The target is a PilZ domain-containing protein from Gammaproteobacteria.

Target sequence: MGILDKNYSEKRDFIRMKISAPLNAKLSLDSDTIEGQCRDLSGGGMQVETTTPVAVGTELEVEISSAHGHNPTLRARARVVRSTAGENETHILGLEITQVLQ

Starting minibinder sequence: GPDLEAIAKTLEAGIDYLIKIIKRIVRLRNRYREGRGLSSAERRRIIREFEEAVREFNELLLIFERMQQ

Here is the predicted structure of the unmutated complex.
């Protein structure tokens, strides 16, 4: 059974990586911009930690950049598929990348 | 293929390459999902390319894990 044939699952296909170097995430929703840290990357998604909650189902644009690069490395549209409480009043957002823009 | 170990040793180059793989994976997934009118041969080709991209992604991640401990 091919990975793509039925229900593609982030969980079955990917190993999550914790990145020791900081990756910045900028989330754009309508007129709002939310900044956060990219905690994990996978082949179809990412986890971003923010101080502002974002509802599951929200569609947004995400820009990922490294701490020493000022230009985004990835611009994409994404959907929030999970939101859980982090430590110290933060929020861990699971994002599914729906479209690469850049 | 590319020398993933050498790419990973420069963390920024490794992250840039990782992101290129992610872009390829998302494009392949979307092509498959949007693929009305794809022939059986075209669908098999997309699946093979997707599986290769996923393997390459996972290999690079394992290299990063070993470098980070």
């Amino acid at each position: 059974m091919g990975i793509l044939d039925k229900n593609y699952s982030e969980k079955r296909d990917f190993i999550r990586m914790k990145i020791s170097a900081p990756l910045n995430a900028k989330l754009s929703l309508d007129s709002d911009t939310i900044e956060g840290q990219c905690r994990d990357l996978s082949g179809g998604g990412m986890q971003v930690e923010t101080t502002t909650p974002v509802a599951v189902g929200t569609e947004l644009e995400v820009e990922i950049s490294s701490a020493h690069g000022h230009n985004p490395t990835l611009r994409a549209r994404a959907r929030v598929v999970r939101s859980t409480a982090g430590e110290n009043e933060t929020h861990i957002l699971g994002l599914e990348i729906t479209q690469v823009l850049q | 293929g590319p020398d993933l170990e050498a790419i990973a040793k420069t963390l920024e180059a490794g992250i840039d390459y990782l992101i290129k793989i992610i872009k390829r994976i998302v494009r392949l997934r979307n092509r498959y999902r949007e693929g009305r009118g794809l022939s059986s041969a075209e669908r098999r080709r997309i699946i093979r390319e997707f599986e290769e991209a996923v393997r390459e992604f996972n290999e690079l991640l394992l290299i990063f894990e070993r470098m980070q401990q």

Every structure and outcome here reflects a computed view of the interface, not a laboratory measurement.

## Variant 1: I22N and I25V

Do I22N and I25V, in the binder's second helix, sacrifice predicted binding strength? Yes, they do. Neither this variant nor the start is placed reliably on the target, so contacts cannot say why, although both substitutions remove hydrophobic surface. The start remains the reference, the design on which each variant is built and against which it is judged.

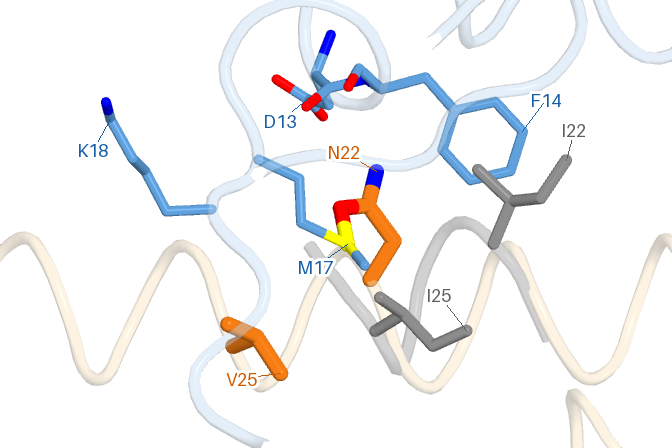
I22N and I25V near target D13, F14, M17 and K18, with the old binder laid onto the new pose, old side chains gray, new ones orange and target residues blue. Each close-up shows one of several predicted models, with close polar atoms joined by dashes; the text goes by what most predictions agree on, which may be fewer bonds.

## Variant 2: F50V

Does F50V, in the binder's third helix, improve modelled binding? No, it makes it worse. An aromatic ring gives way to a small branched side chain, which may cost packing, but both poses are too uncertain to tell. The binder keeps F50.

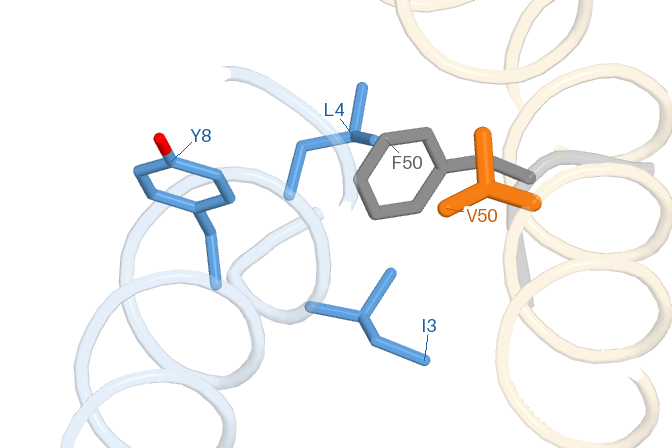
F50V beside target I3, L4 and Y8.

## Variant 3: F57W and L62R

If F57W and L62R were adopted, would they be worth keeping? Yes, predicted binding improves greatly, and this becomes the reference. The binder now takes a well-defined pose. In its third helix, W57 rests against target F14, L41 and S42 and hydrogen-bonds to the backbone of target I15, a residue that binder R62 only grazes. Tryptophan offers a broader ring than phenylalanine and adds an NH donor, making it the likelier contributor, though neither substitution is tested alone.

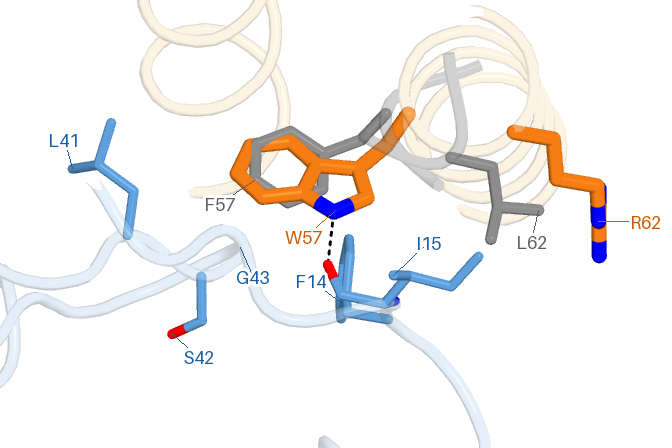
F57W and L62R with target F14, I15, L41, S42 and G43.

## Variant 4: R27D and E65V

Do R27D and E65V reduce the binder's computed affinity? Yes, it seems to fall sharply, and both are dropped. In the reference, binder R27 lies against target V100 and binder E65 brushes target I15; the variant has no dependable pose. Aspartate may be too short to replace arginine's packing, and it reverses the charge, but its effect cannot be separated from the valine's.

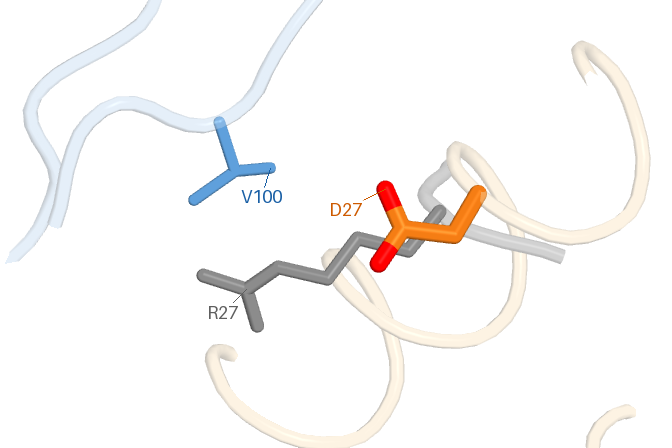
R27D next to target V100.

## Variant 5: L61V

Does L61V weaken or strengthen the binder's predicted grip? It strengthens it, and joins the reference. Valine meets target I15 and M17 just as leucine does. Elsewhere, binder I15 gains packing against target I19, and binder E12 touches and hydrogen-bonds to target S66. The shorter side chain may let the helices settle more snugly while still covering this hydrophobic patch.

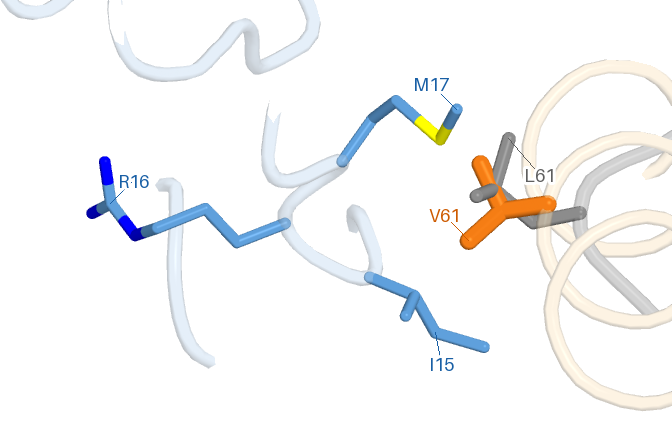
L61V with target I15, R16 and M17.

## Variant 6: V54R

Does V54R sacrifice modelled binding strength? No, strength improves, and the arginine is carried forward. Both side chains sit against target D13 and F14. Binder W57 now reaches target G43, while binder E12 loses its hold on target S66. A positive charge plausibly suits the nearby aspartate, but no salt bridge appears, so the contacts leave the gain largely unexplained.

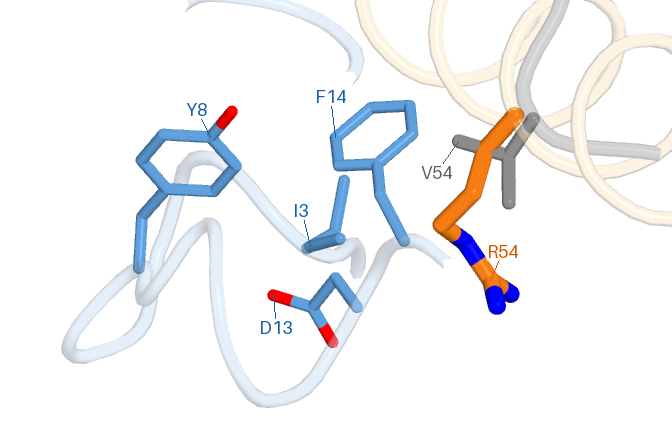
V54R among target I3, Y8, D13 and F14.

## Variant 7: E65R

Does E65R improve predicted binding? No, it is roughly neutral, and the reference stands. Glutamate skims target I15, and arginine only skims target I15 and R16. Such light contact may be why reversing the charge matters so little.

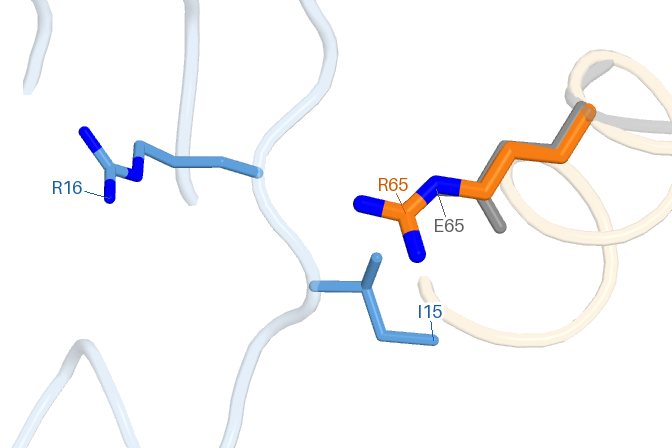
E65R near target I15 and R16.

## Variant 8: K23M

Would K23M be worth adopting? No, computed binding declines steeply, so the lysine stays. From the second helix, it lies along target L74 and V100 and hydrogen-bonds to the backbone of target T73. Methionine retains only the V100 contact. Binder R27 also leaves target V100, and binder Y32 loses its hydrogen bond to target D5. The site appears to need both lysine's carbon chain and its polar tip, which methionine lacks.

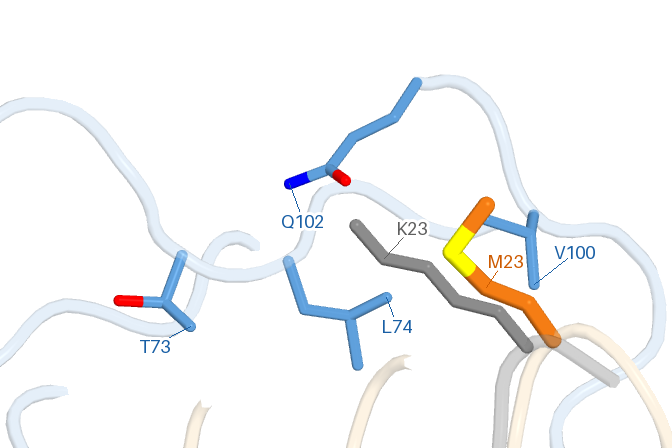
K23M with target T73, L74, V100 and Q102.

## Variant 9: F64I

Does F64I reduce expected affinity? No, it seems steady, and the reference keeps F64. Either side chain covers target M17, suggesting that a ring is unnecessary here. Binder E12 and Q68 gain hydrogen bonds to target S66 and S20, respectively, perhaps offsetting the packing that binder I22 and W57 lose at target G43.

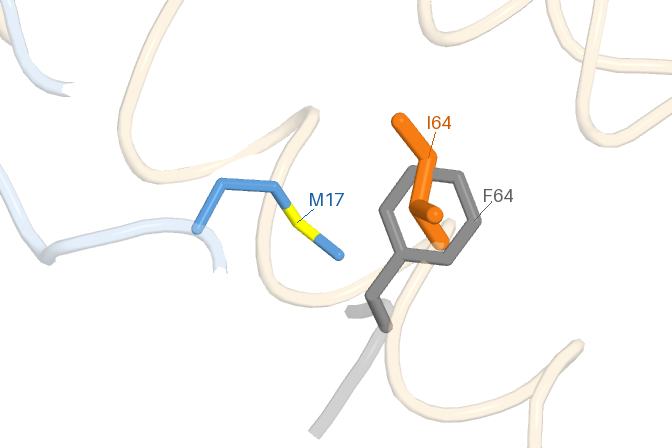
F64I beside target M17.

## Variant 10: W57Q, N58L and F64W

Do W57Q, N58L and F64W loosen or tighten the modelled grip? They loosen it, and none is kept. Binder Q57 preserves the hydrogen bond to target I15 but gives up packing against target L41 and S42. Binder L58 touches target F14 and I15, yet cannot make asparagine's hydrogen bonds to the backbone of target D13 and I15. Binder W64 still meets target M17. The losses at 57 and 58 probably outweigh new second-helix packing against target L41 and S42.

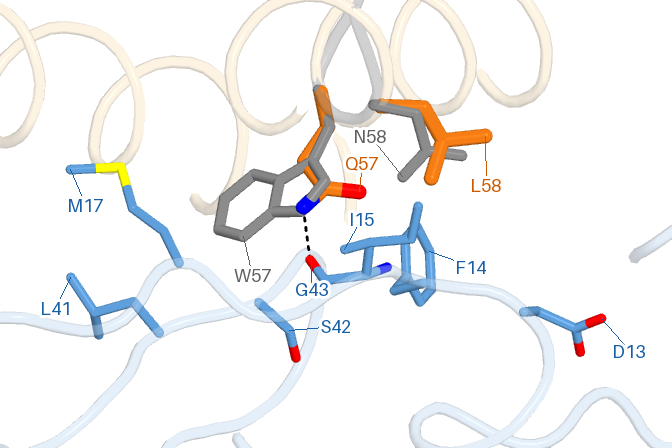
W57Q and N58L with target D13, F14, I15, L41 and S42.

## Variant 11: I19V and R54K

Do I19V and R54K sacrifice predicted binding strength? Yes, a great deal, so the reference is unchanged. The contacts do not explain so large a drop. Binder V19 keeps target T73 and adds L74, while binder K54 keeps target D13 and F14 and even forms a salt bridge with D13. Binder R33 gains a hydrogen bond to the backbone of target L4 as binder Y32 loses its bond to target D5.

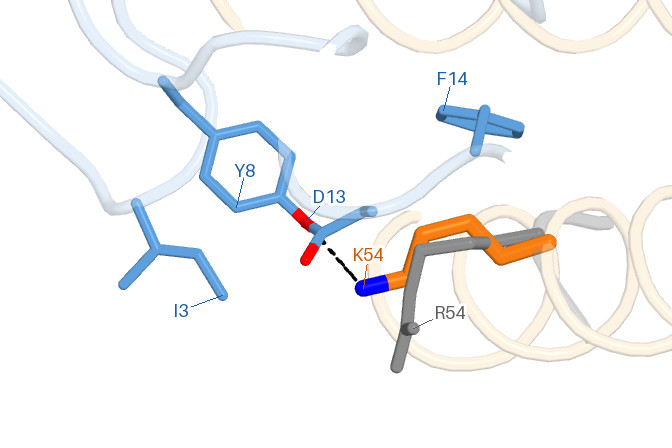
R54K among target I3, Y8, D13 and F14.

## Variant 12: D16E

Does D16E improve computed binding? No, it makes little difference and is set aside. Aspartate just reaches target T73, whereas glutamate finds no lasting partner, suggesting a peripheral position. Binder W57 slips off target G43 without evident cost.

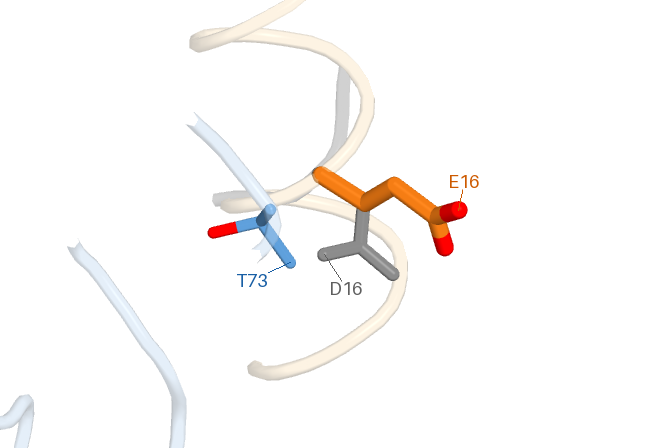
D16E near target T73.

## Variant 13: I47L and E51R

Would I47L and E51R be worth keeping? Not especially; predicted binding barely changes, and neither is retained. Binder position 47 keeps target L4 but loses G2, while position 51 goes from brushing target G2 and I3 to resting on I3. Binder R33 hydrogen-bonds to the backbone of target L4 and D5, binder R54 forms a salt bridge with target D13, and binder Y32 loses its bond to target D5. Added polar contacts need not bring a net gain.

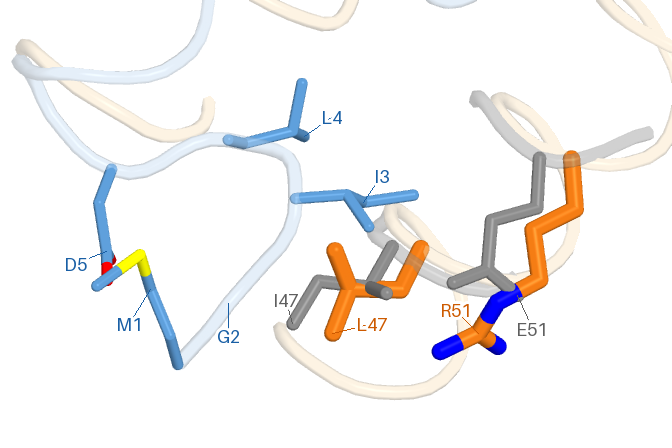
I47L and E51R beside target G2, I3, L4 and D5.

## Variant 14: L11E, I22Q and E65R

Do L11E, I22Q and E65R reduce modelled affinity? No, it seems to increase, and all three enter the reference. Where binder L11 simply touches target A21, E11 lies against target I19 and S20 and hydrogen-bonds to the S20 side chain and the backbone of S20 and A21. Binder Q22 trades isoleucine's packing at target L41 and G43 for contact with target I97 and hydrogen bonds to the backbone of target S42 and G45.

Binder R65 only grazes target I15 and R16, and E65R alone is neutral. The gain therefore probably comes from pairing exposed target backbone with a polar side chain at 11, 22 or both.

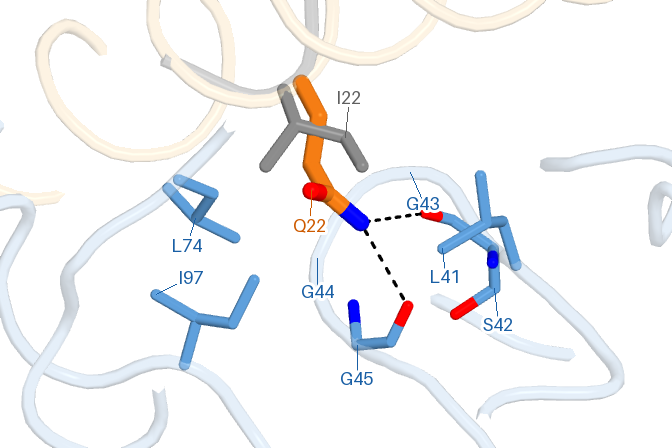
I22Q with target L41, S42, G43, G45 and I97.

## Variant 15: F50Q, R62I and R65Y

Do F50Q, R62I and R65Y weaken or strengthen the predicted grip? Neither; it is essentially unchanged, and the reference holds. Binder F50 nestles among target I3, L4, Y8 and F14, contacts that glutamine gives up, and binder Y32 parts from target L4 and D5. Binder I62, like arginine, meets target I15. Binder Y65 replaces a glancing contact with packing against target M17 and hydrogen bonds to the backbone of target R16 and K18. Gains at one end of the third helix may balance losses at the other.

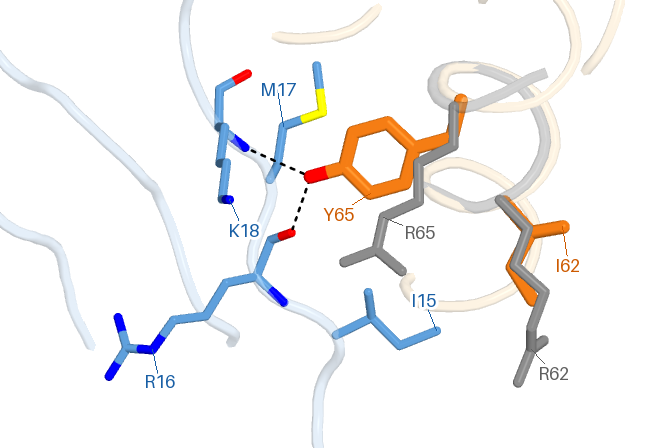
R65Y and R62I with target I15, R16, M17 and K18.

## Variant 16: E12D

Does E12D sacrifice computed binding strength? No, strength is preserved, though the reference keeps E12. Glutamate lightly touches target S66 and H68, and the shorter aspartate only H68. Binder Y32 loses its bond to target D5 and binder F50 its contact with target Y8, suggesting that neither interaction is essential.

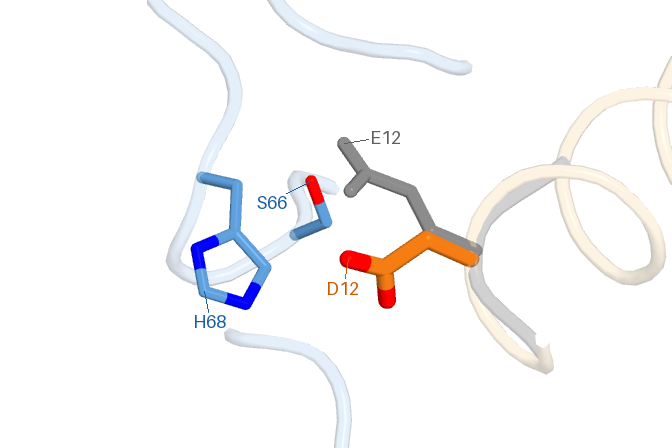
E12D near target S66 and H68.

## Variant 17: Q22S and W57V

Do Q22S and W57V improve predicted binding? No, they make it much worse and are discarded. Binder S22 touches target G43 and hydrogen-bonds to the backbone of G44, but loses glutamine's links to target S42, G45 and I97. Binder V57 keeps target F14 and G43 while losing L41, S42 and the backbone bond to I15. Both smaller residues probably leave this region underfilled, even though binder L18 and I19 now reach target L41.

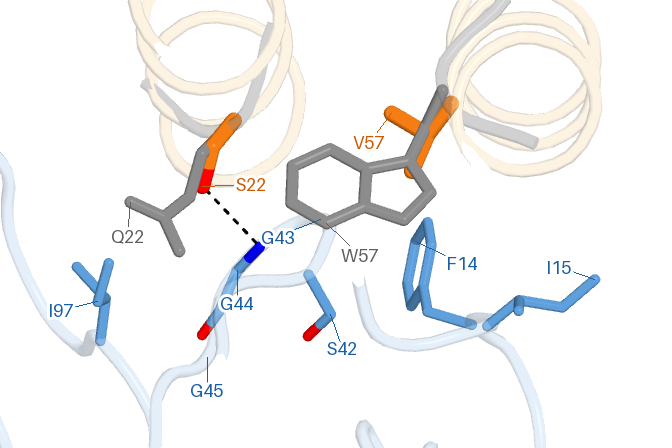
Q22S and W57V with target F14, I15, S42, G43, G44, G45 and I97.

## The final design

Which design ranks highest? Variant 14 does, with predicted binding far better than the start's. It carries L11E, I22Q, V54R, F57W, L61V, L62R and E65R.

Final sequence: GPDLEAIAKTEEAGIDYLIKIQKRIVRLRNRYREGRGLSSAERRRIIREFEEARREWNELVRIFRRMQQ

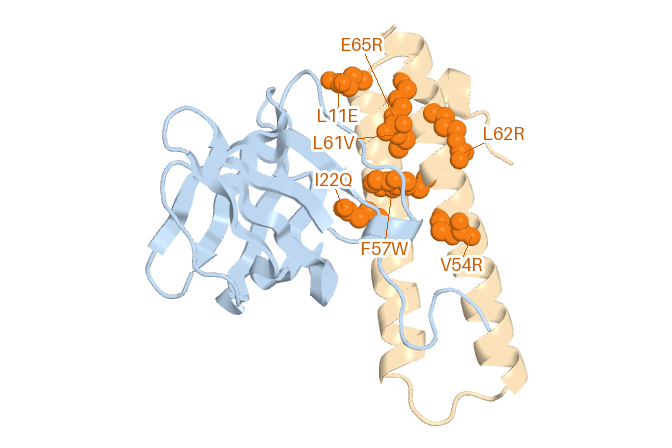
The final complex, with the target pale blue, the binder pale orange and side chains that differ from the start as orange spheres.

## What does this target want from a binder?

The predictions favor hydrophobic packing combined with hydrogen bonds to the target's backbone. On the binder's third helix, that means tryptophan at 57 and asparagine at 58 along target D13 to I15, a compact valine at 61 against target I15 and M17, and arginine at 54. On the second helix, they favor lysine at 23 and, as a pair, glutamate at 11 and glutamine at 22, all reaching target backbone. Arginine at 27 is probably worth retaining against target V100. Of these choices, only those at 23, 54 and 61 are tested singly.

Binder positions 12, 16, 47, 51, 62, 64 and 65 look more tolerant. The predictions argue against removing the polar tip at 23, shrinking 22 and 57 together, or giving up the ring at 50 without compensation. Even conservative substitutions deserve care, since I19V with R54K is predicted to be very costly.